Client: How does a binder grip greasy and aromatic side chains on a mostly helical surface while also satisfying the lysines, arginines and glutamates around them? That is the problem at my site, on a Tox-MPTase4 domain-containing protein from Bacillota.

The target is: MKSGATIQVEGTSNRLSDTMLGKNDADPFRDIYGPGRLSHPEEWNNIIKNTQEAGVEVRILDRDIMAYAPKGSGKPGQLNIYEDASISALRHEYQHFLDDKAKGFPSLDVTYEFKSRIIMELRAYMVEIKEAERIGNKELAEHLWNNYRDERQYLLENYGPVKLD

My starting minibinder is: MTEEDKKAFEEFKKRLEELAKKFKEAGEEEVVEIEEEIVEGTPEMWRKYPFGDKVLDFALKILEKIEQ

Backbone model:
């Protein structure tokens, strides 16, 4: 498995998942918009086109996984797209690509540094939360904040600073 | 948008800019508390005021400045 799975899996992952059947807890916009390729076809296709043109390896999956996997060493990453994910899940992963590109596709040690990881995820979730606020869906916005809090907790436990007791 | 809303939004912008500066300079141990203030302190602002997406637009710009 490529190292980028840690970023993308945690961004839209199914980690809350034994209650996910019929709920889309990791991708709550799917209940609002349905599959992004149907609700926002122009944007969906443009994101894929833009990432491919930048040299990103794009893979369309029939599994419930959304992931941008950085490759490091100046190389564009890999974008894994669940074919029926919402446009919001794709916007989230696209933001990870934009961050990686803006930094020049840095080494994986830089990408996975805790402070960097936590801000990248916050930014990607805030892109989704902005849309929830724009359409006036406060419950959806709070759901996305809670998904970020779960991701934040995971990052703290696995990559966070050592605390002295 | 009322004058009270404009004042609240300007105070929020100043608070976020201050937190971003503290975050940029913070070590990893301190960063958790500062980030939590951004996440937990600002959602109430998002829910109370009718300018929620403008607030998030500004917050996204500030997050670009937080990066090390």
């Amino acid at each position: 498995m490529k190292s980028g799975a840690t970023i993308q899996v945690e961004g839209t992952s199914n980690r809350l998942s034994d209650t996910m059947l019929g709920k889309n807890d990791a991708d709550p916009f799917r209940d609002i918009y349905g599959p992004g390729r149907l609700s926002h076809p122009e944007e969906w296709n443009n994101i894929i086109k833009n990432t491919q043109e930048a040299g990103v390896e794009v893979r369309i999956l029939d599994r419930d996984i959304m992931a941008y996997a950085p490759k490091g060493s100046g190389k564009p990453g890999q974008l894994n797209i669940y074919e029926d994910a919402s446009i919001s899940a794709l916007r989230h992963e696209y933001q990870h690509f934009l961050d990686d590109k803006a930094k020049g596709f840095p080494s994986l040690d830089v990408t996975y540094e805790f402070k960097s990881r936590i801000i990248m995820e916050l930014r990607a979730y805030m892109v989704e939360i902005k849309e929830a606020e724009r359409i006036g869906n406060k419950e959806l916005a709070e759901h996305l904040w809670n998904n970020y809090r779960d991701e934040r907790q995971y990052l703290l436990e696995n990559y966070g600073p050592v605390k002295l007791d | 948008m009322t004058e009270e809303d404009k004042k609240a939004f300007e105070e929020f912008k100043k608070r976020l800019e201050e937190l971003a500066k503290k975050f940029k300079e913070a070590g990893e141990e301190e960063v958790v508390e500062i980030e939590e203030e951004i996440v937990e302190g600002t959602p109430e602002m998002w829910r109370k005021y009718p300018f929620g997406d403008k607030v998030l637009d500004f917050a996204l710009k500030i997050l670009e400045k937080i990066e090390q």

Consultant: It has to cover the nonpolar surface while leaving charged groups with partners or access to water. Every structure and binding effect we discuss is a model prediction, not an experimental finding. Each design makes one change to the template, meaning the best binder so far.

Client: What happens to binding when the binder carries A59L?

Consultant: Binding is predicted to improve. Alanine, in the binder's third helix, only grazes target M126, whereas leucine rests against it. The extra nonpolar contact probably outweighs some contacts lost elsewhere. A59L joins the template.

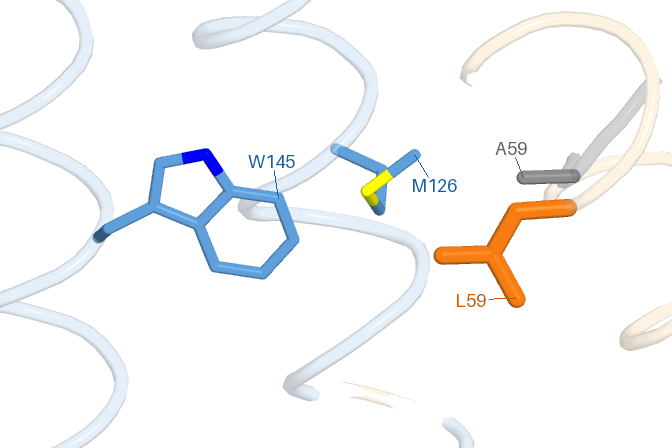
A59L beside target M126 and W145, with the old side chain gray, the new one orange and target residues blue. Throughout, dashed lines are the polar contacts of just the one model drawn; the text counts only contacts that most of the models share.

Client: Is A26I deleterious to binding?

Consultant: Yes, severely so in the prediction. Binder A26 lies in a loop and hydrogen-bonds through its backbone to target K115. With isoleucine, no reliable bound arrangement emerges. A bulky, branched side chain may disturb the loop shape that presents that backbone.

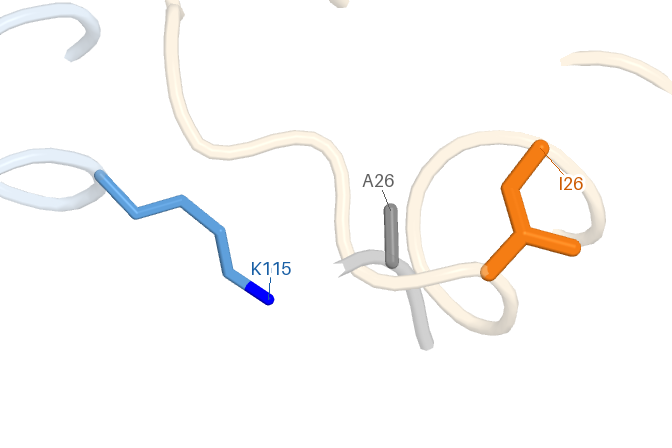
A26I laid onto the template's pose, near target K115.

Client: Hypothetically, would E35S make binding worse or better?

Consultant: Far worse, as modelled. From the second helix, binder E35 lies against target I118, Y148 and R152, hydrogen-bonding to the tyrosine and forming a salt bridge with the arginine. The serine design has no dependable placement, plausibly because serine lacks both the reach and the charge.

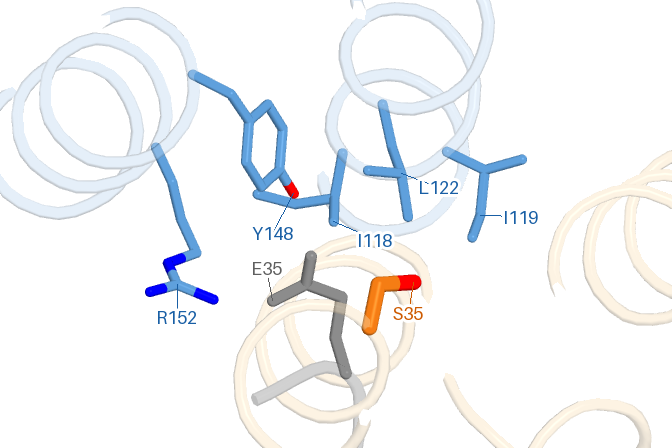
E35S laid onto the template's pose, with target I118, I119, L122, Y148 and R152.

Client: Suppose someone swaps in D57S. Is that an upgrade?

Consultant: No, a large predicted downgrade. Binder D57, in the third helix, forms a salt bridge with target K130, and with serine the complex becomes uncertain. A neutral hydroxyl seems a poor substitute for that charge pairing.

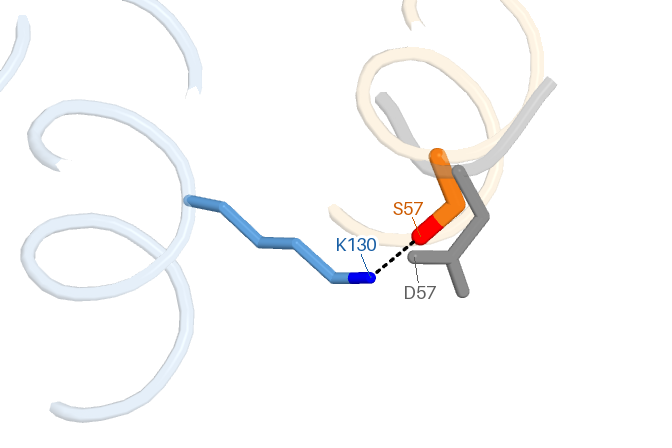
D57S beside target K130.

Client: If I drop E35I from the panel, do I miss a better binder?

Consultant: No, drop it; predicted binding declines sharply, and the binder finds no convincing position. Isoleucine offers nonpolar surface to target I118, but cannot reproduce glutamate's polar bonds to Y148 and R152, which is the likely problem.

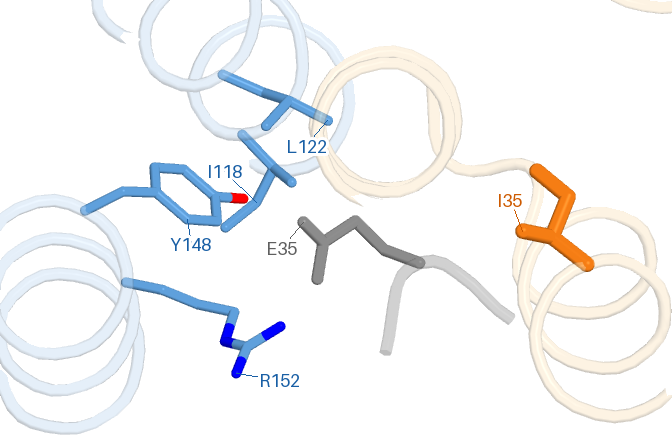
E35I laid onto the template's pose, with target I118, L122, Y148 and R152.

Client: What happens when the binder carries K65E?

Consultant: Predicted binding improves greatly. Neither residue at this third-helix position keeps a steady contact with the target. Elsewhere, binder F23 gains packing against target I118 and binder R47 against target E142, while binder V39 loses target L122. Extra negative charge may suit this lysine- and arginine-rich site, but the contacts give no direct explanation. K65E joins A59L in the template.

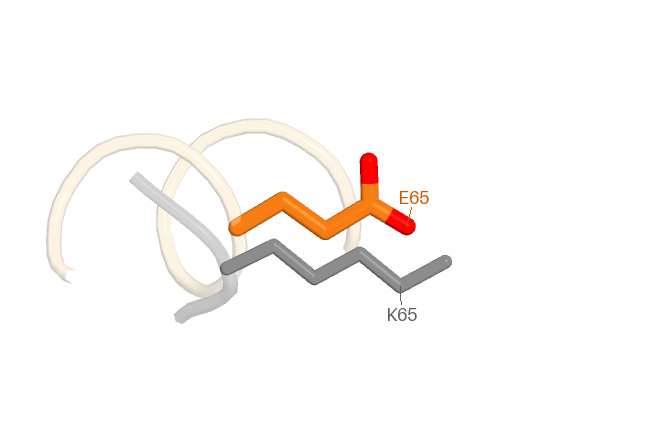
K65E, with no target residue close enough to be drawn.

Client: Is D57I deleterious?

Consultant: Yes, it is expected to hurt binding badly. Isoleucine cannot replace the salt bridge to target K130, and no trustworthy complex results. Since a small polar residue and a hydrophobic one both fail here, the carboxylate probably matters.

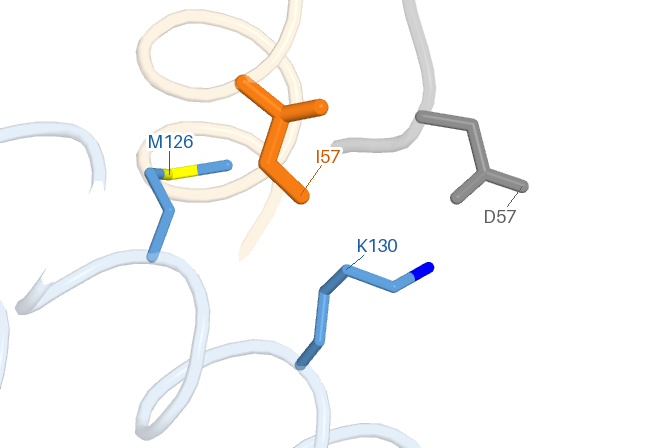
D57I laid onto the template's pose, with target M126 and K130.

Client: Would E29A make this binder worse or better?

Consultant: Much worse, by prediction. Binder E29, in the loop, leans on target P161, which alanine scarcely reaches. Binder F23 also loses its contact with target I118. Glutamate's length may help seat the loop, since even a charged side chain has carbons to pack with.

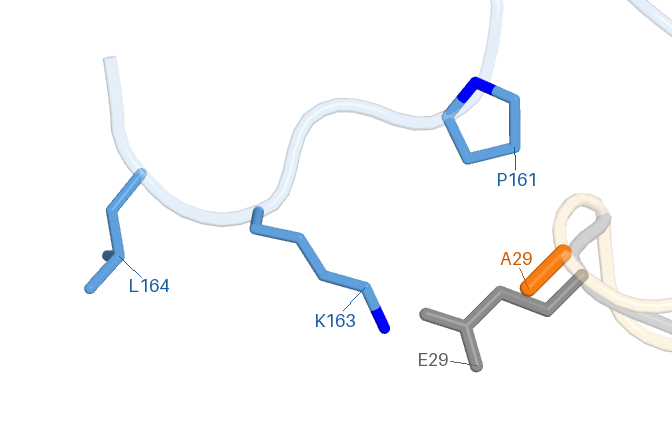
E29A with target P161, K163 and L164.

Client: Suppose we put in R47H. Would that be an upgrade?

Consultant: No, a computed downgrade. Binder R47, in the second helix, lies against target E142 and forms a salt bridge with it, though near the like-charged target R149. Histidine makes only a hydrogen bond to E142. It may fit this spot less well, but the contacts do not establish why.

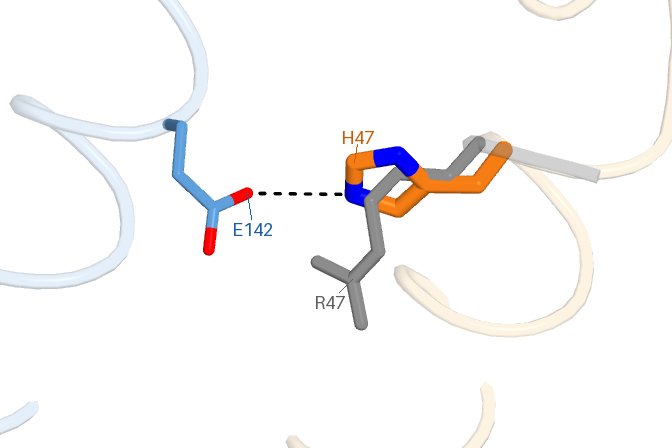
R47H beside target E142.

Client: Would dropping E28R mean missing a better binder?

Consultant: No, drop it; modelled binding falls steeply. Binder E28, in the loop, touches target P161 but sits near the like-charged E113. Arginine gains a salt bridge to target E113 and a hydrogen bond to S116, yet the binder docks differently. An attractive local pairing apparently comes at the expense of the overall fit.

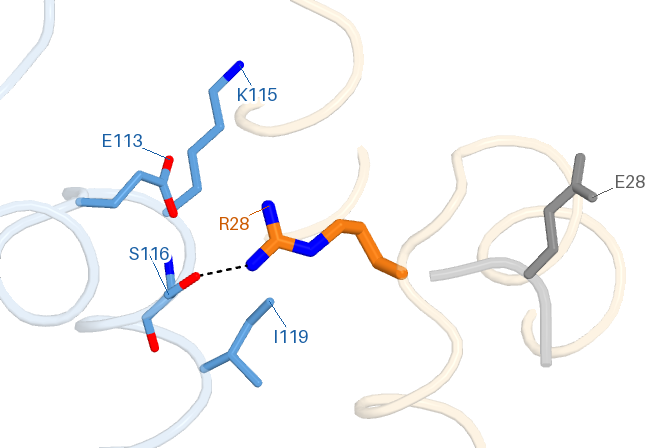
E28R with the old binder laid onto the new pose, showing target E113, K115, S116 and I119.

Client: What happens to binding with P43R?

Consultant: It is predicted to improve greatly. Proline, in the binder's second helix, rests against target W145. Arginine keeps that contact and adds a salt bridge to target E142 and a hydrogen bond to N146, despite nearby R149. Binder W46 and L56 also gain packing against target W145, though some other contacts go. Both the polar reach and the removal of a helix-straining proline may help. P43R enters the template.

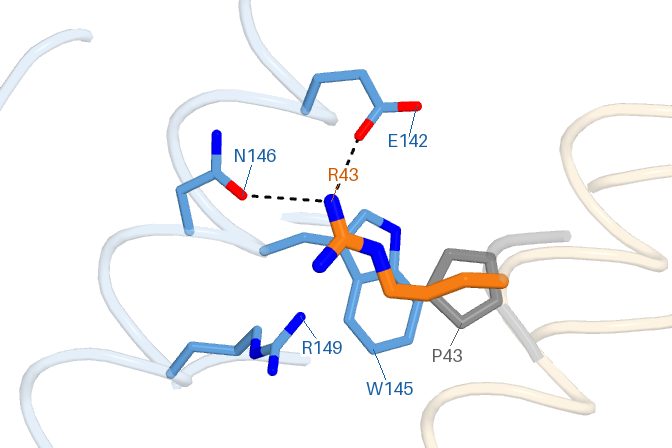
P43R with target E142, W145, N146 and R149.

Client: Is E35L deleterious on this template?

Consultant: Yes, strongly deleterious to predicted binding, with no credible docking. Like isoleucine, leucine cannot hydrogen-bond through its side chain to target Y148 or pair with R152. Together with serine, these changes suggest that the position needs glutamate's charged tip.

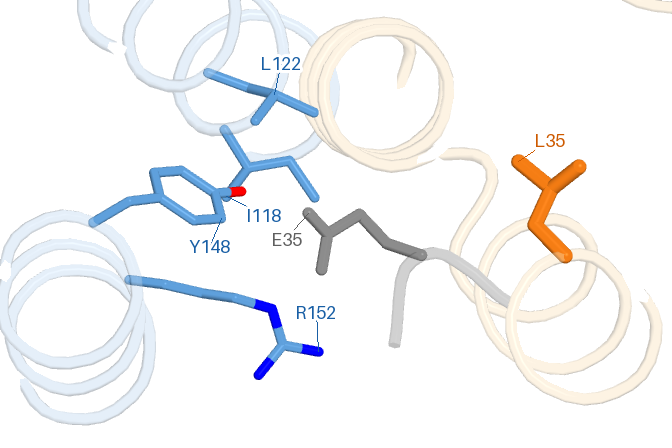
E35L laid onto the template's pose, with target I118, L122, Y148 and R152.

Client: Hypothetically, is V31G worse or better?

Consultant: Neither, as computed. Binder V31, in the second helix, nestles against target F114 and K115, while glycine merely brushes K115. Some packing elsewhere goes too, but new contacts from binder E28 to target K115 and binder V32 to target P161 may compensate. The template keeps valine.

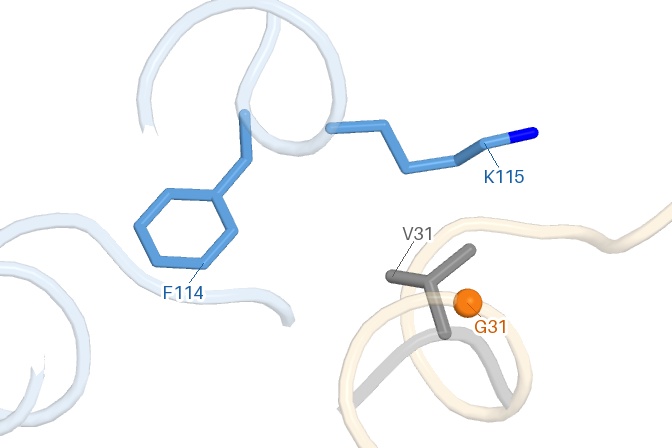
V31G with target F114 and K115.

Client: Suppose someone swaps in R43Q. An upgrade?

Consultant: No, more of a wash in the prediction. Glutamine still lies against target W145, and hydrogen-bonds to E142 and R149. Arginine's salt bridge therefore looks dispensable, and a long, polar, helix-friendly residue may be enough. Arginine stays in the template.

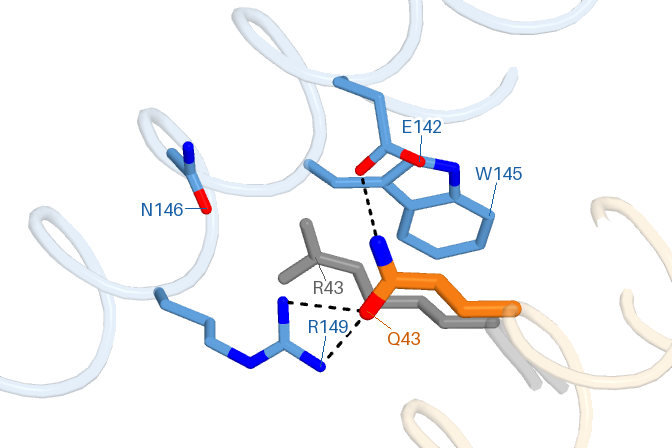
R43Q with target E142, W145, N146 and R149.

Client: If I leave out L60D, am I missing a better binder?

Consultant: No, it is expected to bind about the same. Binder L60, in the third helix, contacts target M126 and K130. Aspartate exchanges that packing for a salt bridge to K130, apparently an even trade. Leucine stays.

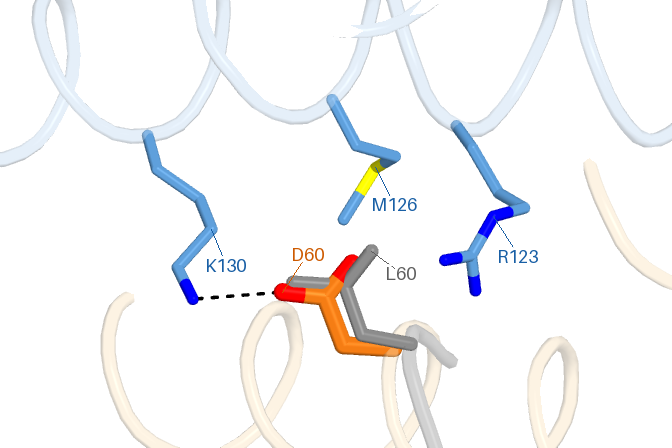
L60D with target R123, M126 and K130.

Client: What happens when the binder carries T42W?

Consultant: Predicted binding deteriorates badly. Binder T42, in the second helix, sits against target W145, whereas tryptophan reaches M126, I129 and E133. Farther away, binder E29 loses target P161, and binder V32 loses target F114 and R152. The large ring may lever that end of the binder out of place.

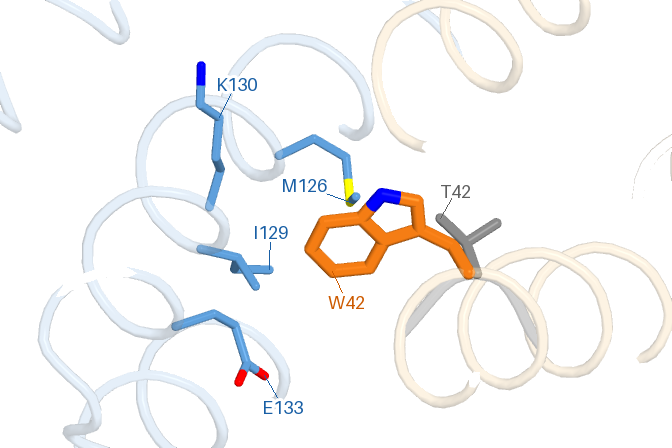
T42W with the old binder laid onto the new pose, showing target M126, I129, K130 and E133.

Client: Is L59W deleterious?

Consultant: Yes, heavily so as modelled. Leucine contacts target M126, and tryptophan adds L122 and W145. However, binder F23, E35 and L56 lose their packing against target I118, Y148 and W145, respectively. Leucine seems to fill a space that alanine underfills and tryptophan crowds.

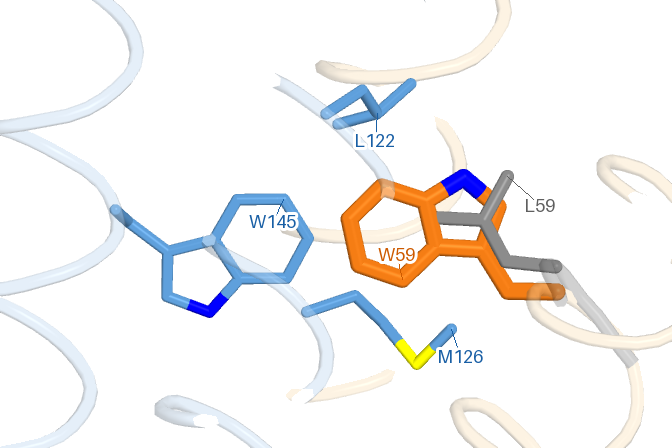
L59W with target L122, M126 and W145.

Client: Would R47L make binding worse or better?

Consultant: Neither, by prediction. Leucine gives up the salt bridge and hardly meets target E142, while contacts around target R152 rearrange. Losing that bridge therefore cannot by itself explain the histidine result. The template retains arginine.

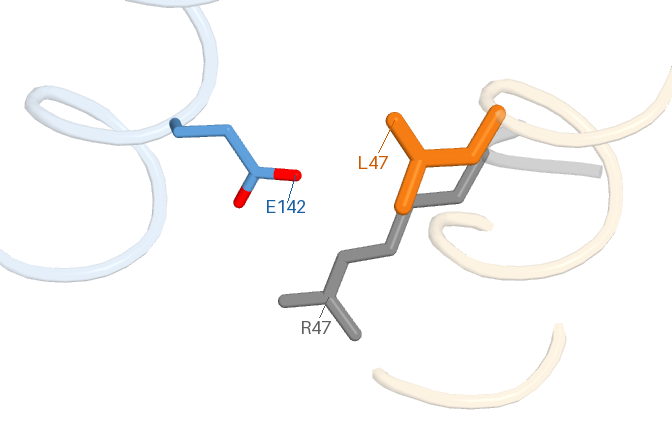
R47L beside target E142.

Client: Suppose we use L60E. Is that an upgrade?

Consultant: No, predicted binding is level. Glutamate gives up leucine's packing against target M126, but still lies along K130 and adds a salt bridge to it. As with aspartate, charge pairing seems to offset lost nonpolar contact, and the template is unchanged.

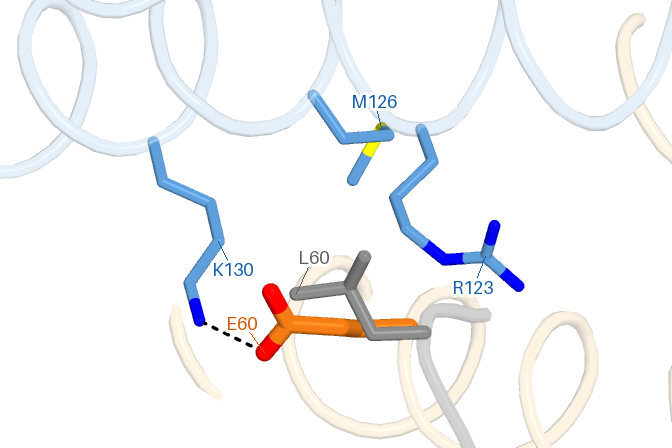
L60E with target R123, M126 and K130.

Client: Which design is best overall?

Consultant: The one carrying A59L, K65E and P43R. It has a confidently modelled interface and is predicted to bind far better than the start.

Its sequence is: MTEEDKKAFEEFKKRLEELAKKFKEAGEEEVVEIEEEIVEGTREMWRKYPFGDKVLDFLLKILEEIEQ

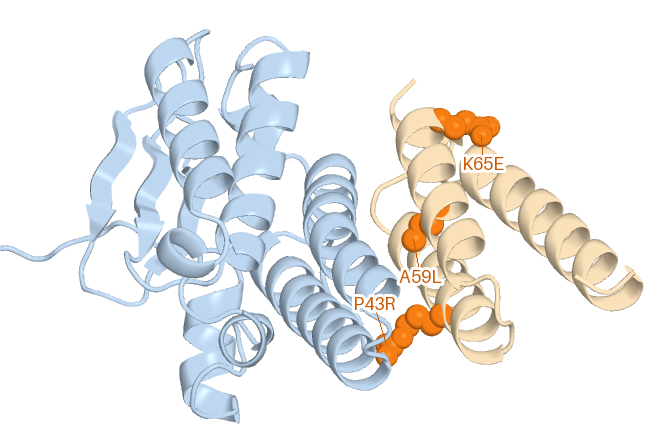
The final complex, with the target pale blue, the binder pale orange and side chains that differ from the start as orange spheres.

Client: So what does this target want from a binder?

Consultant: The predictions favor acidic anchors: binder E35 facing target Y148 and R152, and binder D57 facing target K130. Between them, they favor moderate bulk, with binder L59 against target M126 and binder T42 against target W145. Binder position 43 does well with a long polar residue, arginine or glutamine, and 65 with glutamate rather than lysine. The binder's loop does best keeping A26, E28 and E29 near target K115 and P161.

There is latitude at binder position 31 for glycine, at 60 for either acid, and at 47 for leucine, though not histidine. The predictions argue against removing the acidic anchors, putting tryptophan at 42 or 59, enlarging 26, shortening 29, or reversing the charge at 28 for the sake of a local salt bridge.